Engineer: A phenylalanine on the target sits ringed by side chains from all three helices of a 66-residue minibinder. The target is a resolvase/invertase-type recombinase catalytic domain-containing protein from Caulobacterales.

Target: MRMIGYFRVPPVRGATFDGPLADKLTAAGCQALHHDACYALAVHKPGLEAAIASAKPGDLLVVPSLHAFAAHLVDLLQILGKIQSAGLYLMTLSEGIDTRMPGAFFTVCAQLAQFNDQTRMVRTAEEKIVRLGRPRPAPTDAGTDEPASETDAEPPPEA

Starting binder: PSASEEFLDNVAKIKEKITGLPLKDLVNYWKAFAKEEGIDPYKVEDQDEFLKAFGKFMLKKFEKEQ

Co-folded model of the target and the binder:
Amino acid sequence: MRMIGYFRVPPVRGATFDGPLADKLTAAGCQALHHDACYALAVHKPGLEAAIASAKPGDLLVVPSLHAFAAHLVDLLQILGKIQSAGLYLMTLSEGIDTRMPGAFFTVCAQLAQFNDQTRMVRTAEEKIVRLGRPRPAPTDAGTDEPASETDAEPPPEA
Amino acid sequence: PSASEEFLDNVAKIKEKITGLPLKDLVNYWKAFAKEEGIDPYKVEDQDEFLKAFGKFMLKKFEKEQ
Repeated sequence: MRMIGYFRVPPVRGATFDGPLADKLTAAGCQALHHDACYALAVHKPGLEAAIASAKPGDLLVVPSLHAFAAHLVDLLQILGKIQSAGLYLMTLSEGIDTRMPGAFFTVCAQLAQFNDQTRMVRTAEEKIVRLGRPRPAPTDAGTDEPASETDAEPPPEA
Repeated sequence: PSASEEFLDNVAKIKEKITGLPLKDLVNYWKAFAKEEGIDPYKVEDQDEFLKAFGKFMLKKFEKEQ
């Protein structure tokens, strides 16, 4: 069993890497680290995809929190499905989830409610820095003005 | 009550039935819920309503089981 760490930081100007998150994952026993510099709403998380692809069934994926994965419940549940389909266990440091433990069903259910409550705060905090919506390129014709793809951006929740 | 409180209340009603279950079972219930409701991740506009509906779905499924 390998312990594979994943963390996500918002893409802030001049910021690329959060040493404290990496230190927490290393201290937890992670043997490899992957990361993304993107917002929680970002559709593409290549670092997360690489972390899952590098793992073998029975390996443990370790994250600082569920918000490393997503800011929407549906996206979170889809990612949990990918983790399960890859045969991986999941540990979250802040929520205390460990799917190797009995009762992961109940534990994750309890945390979905808290994730839903916290999603608005995470999106609001990242919105104050830089806004990033879900990409939905508009199928516009040959217009070269502003690729009119912003129409499908998911609005952040209000505070 | 908030959507989170309603969801937790529904989960609490089935706590004894789900306490020992693995994550795989939750993922299977999520997939069944998504199929029955025709959930499109890009069209879910209200996360509170989604959470409440998922909680009710699980409660209904476990009330029908032995």

Analyst: That residue is F105. Here, residues numbered above 70 are the target's and the rest are the binder's. These structures and binding effects may be plausible, but all are computed rather than measured.

Engineer: Call the best design so far the template. What does Q47E do in helix 3?

Analyst: Computed binding goes down sharply. Q47 lies against target H72 and L73 and hydrogen bonds to the L73 backbone. Glutamate adds a charge and cannot donate a hydrogen bond, which may matter, but the mutant has no reliable placement to inspect.

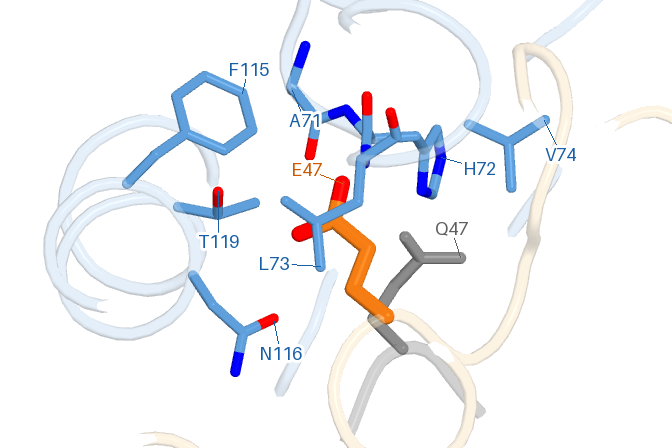
Q47E laid onto the earlier pose near target H72, L73 and V74, with the old side chain gray, the new one orange and target residues blue. Each close-up shows one of several predicted models, with close polar atoms joined by dashes; the text goes by what most predictions agree on, which may be fewer bonds.

Engineer: What about P22T+P41V, one in each loop?

Analyst: Computed binding goes up, and this becomes the template. Position 22 grazes target F105 either way, while V41 touches V74 and Q78 more lightly than proline does. Binder F7 loses L112 and F62 loses F105. These contacts don't explain the gain, and this mutant alone cannot credit either mutation.

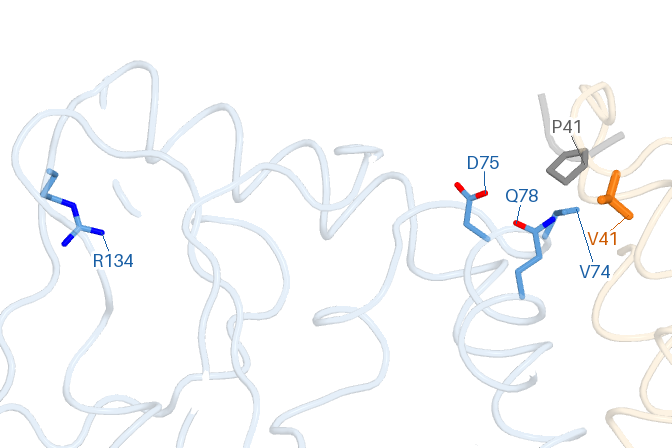
P41V near target V74 and Q78.

Engineer: And L26F in helix 2?

Analyst: Computed binding falls a long way. L26 fits against target F105, V108 and C109, whereas F26 meets L73, F105 and L112 with the binder sitting differently. The ring is probably too bulky for leucine's space.

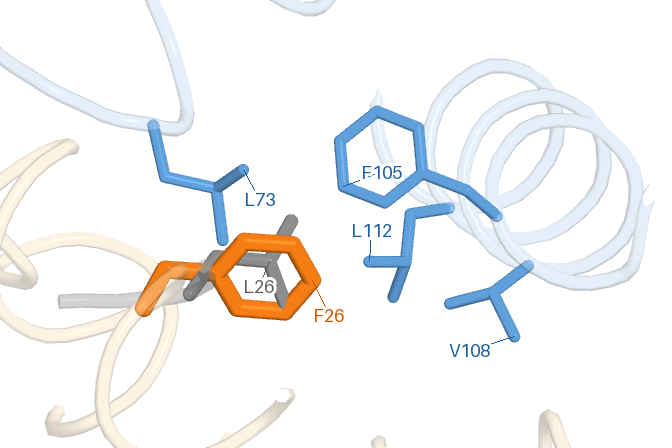
L26F near target L73, F105, V108 and L112, with the old binder laid onto the new pose.

Engineer: What happens with T22P, restoring that loop's proline?

Analyst: Computed binding rises, giving a new template. It differs from the start only by P41V, so valine earns its place. P22 only brushes target A104 and F105, and may help by stiffening the loop. Binder D48 gains a salt bridge to R120, F7 regains L112 and Q47 trades packing against L73 for R123, while S4 loses A113.

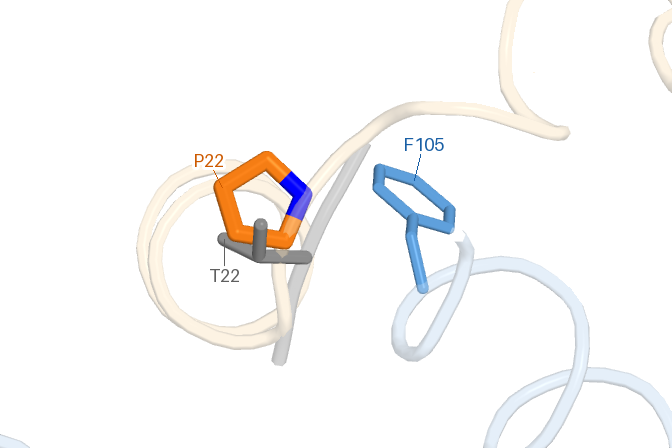
T22P near target F105, with the old binder laid onto the new pose.

Engineer: How does Y42I fare in the second loop?

Analyst: Computed binding holds about level, so the template keeps tyrosine. Y42 only skims target P137 and I42 finds no lasting partner, so little seems to be at stake.

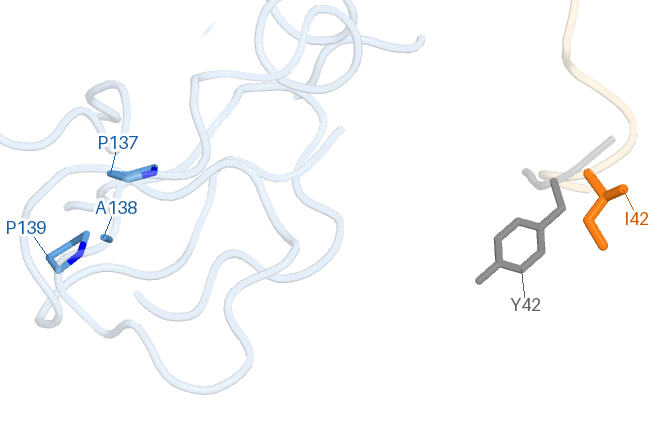
Y42I near target P137, A138 and P139.

Engineer: And L23F, at the start of helix 2?

Analyst: Computed binding goes up, and F23 joins the template. It keeps leucine's contacts with target T99 and V108 and also reaches L80 and Q84, suggesting that the ring fills spare room in a largely nonpolar pocket. Elsewhere, binder K31 gains a hydrogen bond to S85, as do S4 and Q47 to the A113 and V74 backbones, while L51 and F54 lose some packing.

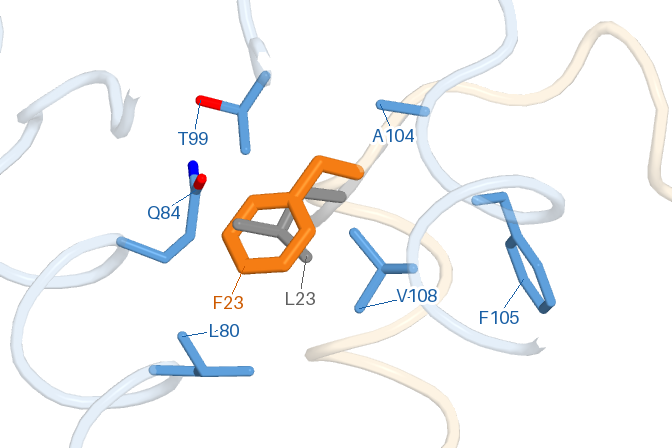
L23F among target L80, Q84, T99 and V108.

Engineer: What does the loop charge reversal K43E do?

Analyst: It leaves computed binding essentially unchanged and is not kept. K43 hardly meets target R136, while E43 forms a salt bridge with it. Such a pair may gain little if water already solvates both charges well.

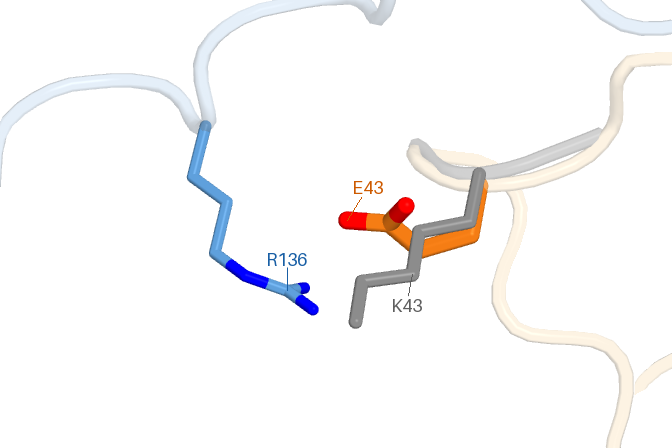
K43E beside target R136.

Engineer: What about Y29F in helix 2?

Analyst: Computed binding goes down. Both rings rest against target F105, so that contact doesn't explain it. Binder F62 loses F105, F54 loses L77 and D48 loses its bridge to R123, so the hydroxyl may support the interface indirectly.

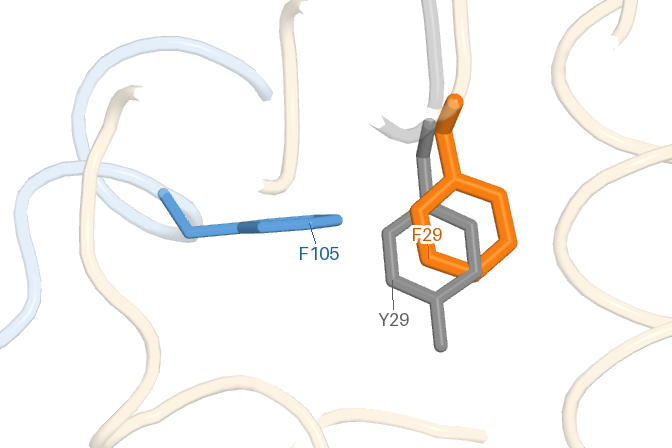
Y29F beside target F105.

Engineer: And D48G in helix 3?

Analyst: That lowers computed binding. D48 hydrogen bonds to target N116 and forms salt bridges with R120 and R123, whereas glycine retains only a faint touch on N116. Losing the charge pairing is the likely cause, and glycine may also loosen the helix.

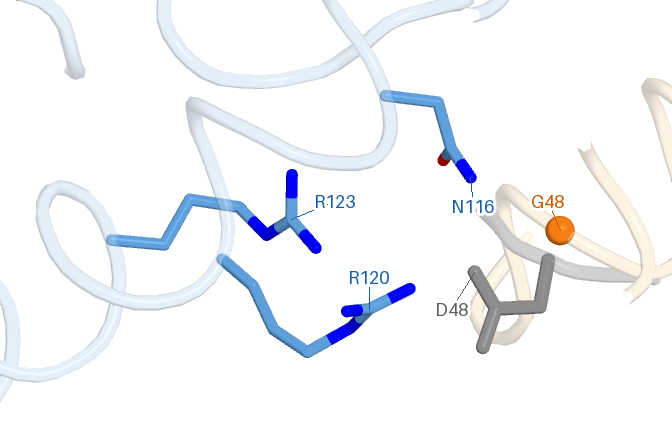
D48G near target N116, R120 and R123.

Engineer: Next door, how does Q47F do?

Analyst: Computed binding drops. The ring lies against target H72, V74 and R123 but cannot make glutamine's hydrogen bonds to the L73 and V74 backbone. Packing seems a poor substitute for satisfying those polar groups.

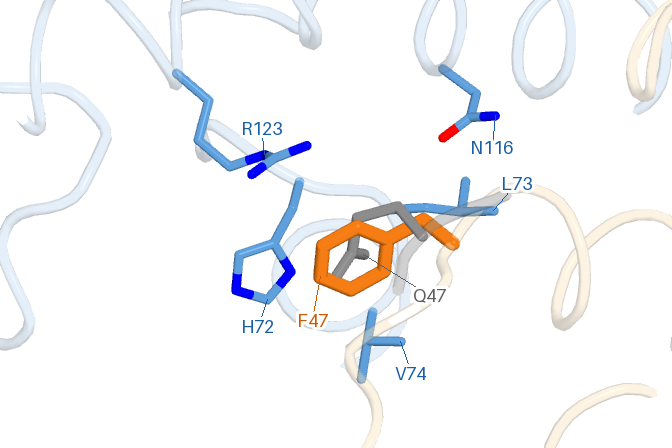
Q47F near target H72, L73, V74 and R123.

Engineer: What about V44M+Q47Y, spanning the second loop and helix 3?

Analyst: Computed binding goes down steeply. Y47 touches target H72 and V74 without glutamine's backbone hydrogen bonds. M44 loses valine's contact with V74, and binder V41 comes away from V74 and Q78. The loop's grip appears disrupted, though neither mutation can be blamed alone.

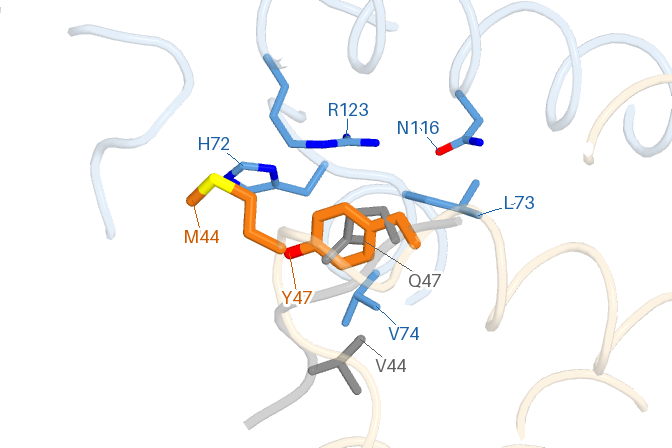
V44M+Q47Y near target H72, L73 and V74.

Engineer: And V41N in that loop?

Analyst: Down goes computed binding. In the template, V41 sits against target V74 and Q78, while N41 holds no stable contact. A polar amide probably suits this patch less than the hydrocarbon of valine or proline.

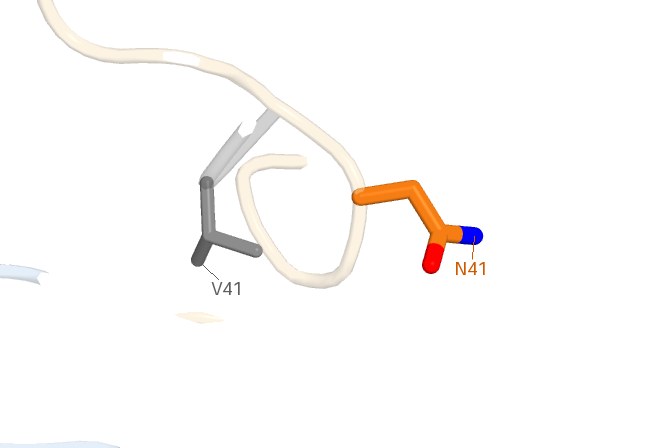
V41N, with the old binder laid onto the new pose and no target residue close enough to draw.

Engineer: What comes of L26K+D40A, in helix 2 and the second loop?

Analyst: Computed binding falls far below the template's, and the mutant cannot be placed with confidence. D40 has no regular target partner, whereas L26 nestles against F105, V108 and C109. A charge in that nonpolar spot is the likelier culprit, but the two mutations are not separated.

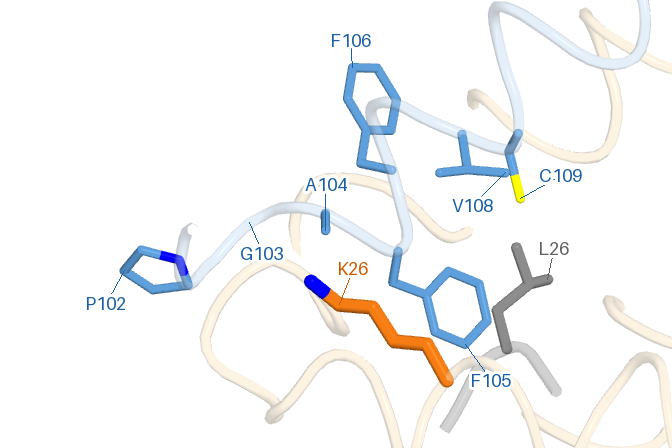
L26K laid onto the earlier pose near target F105, V108 and C109.

Engineer: Back in the second loop, what does Y42E do?

Analyst: Computed binding stays about the same, and so does the template. Glutamate gives up tyrosine's contact with target P137. As with isoleucine, that contact appears dispensable.

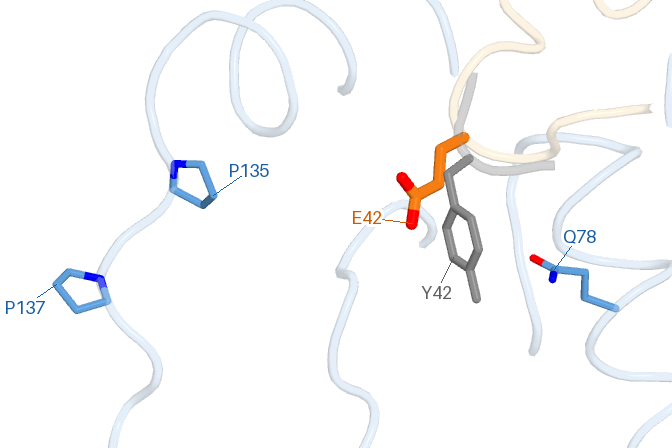
Y42E near target Q78, P135 and P137.

Engineer: How about F23R in helix 2?

Analyst: Computed binding goes down heavily. Arginine keeps target T99 and hydrogen bonds to the L80 and L88 backbones, but loses the ring's packing against L80, Q84 and V108. Those bonds probably cannot repay burying a charge where leucine and phenylalanine both fit.

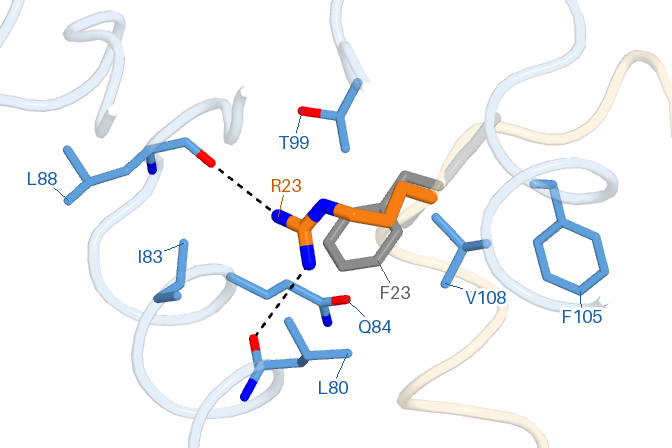
F23R among target L80, Q84, L88, T99 and V108.

Engineer: And S4W+F7W in helix 1?

Analyst: There is a large drop in computed binding. W4 leans on target A113 but lacks serine's hydrogen bonds to the A113 backbone and D117. W7 keeps phenylalanine's contact with C109, hydrogen bonds to its backbone and adds L112 and A113. Farther off, binder V41 loses V74 and Q78. Two bulky rings may shift the binder, though their separate effects are unknown.

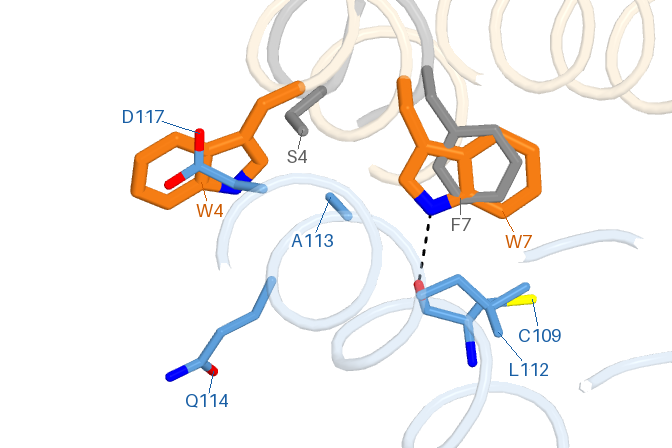
S4W+F7W near target C109, L112, A113 and D117.

Engineer: Which design comes out best overall?

Analyst: The one carrying L23F+P41V, with computed binding far above the start's and a confidently predicted interface.

Final binder: PSASEEFLDNVAKIKEKITGLPFKDLVNYWKAFAKEEGIDVYKVEDQDEFLKAFGKFMLKKFEKEQ

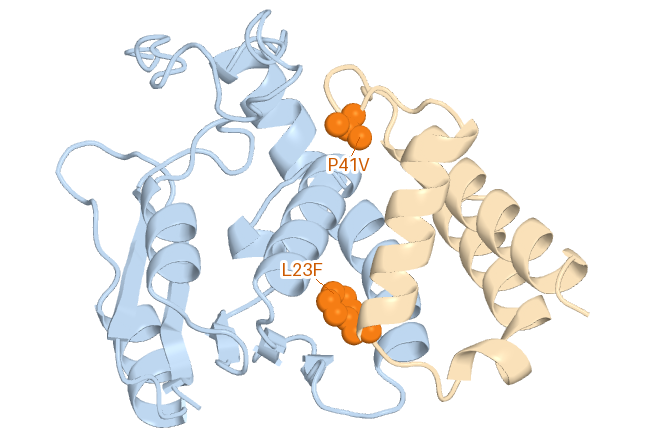
The whole final complex, with the target pale blue, the binder pale orange and the L23F and P41V side chains as orange spheres.

Engineer: So what does this target want from a binder?

Analyst: The predictions favor a closely fitted nonpolar core: leucine at binder position 26 against target F105, V108 and C109, tyrosine at 29 beside F105, and phenylalanine at 23 reaching toward L80 and Q84. In the loops, they prefer proline at 22 and valine at 41, which joins V44 against target V74.

They also favor specific polar partners: glutamine at 47 for the target's L73 and V74 backbone, and aspartate at 48 for N116, R120 and R123. Positions 42 and 43 tolerate the changes tried. The predictions argue against a charge at 23 and probably 26, a ring at 26, an acid or a ring at 47, a polar amide at 41, glycine at 48, and paired tryptophans at 4 and 7.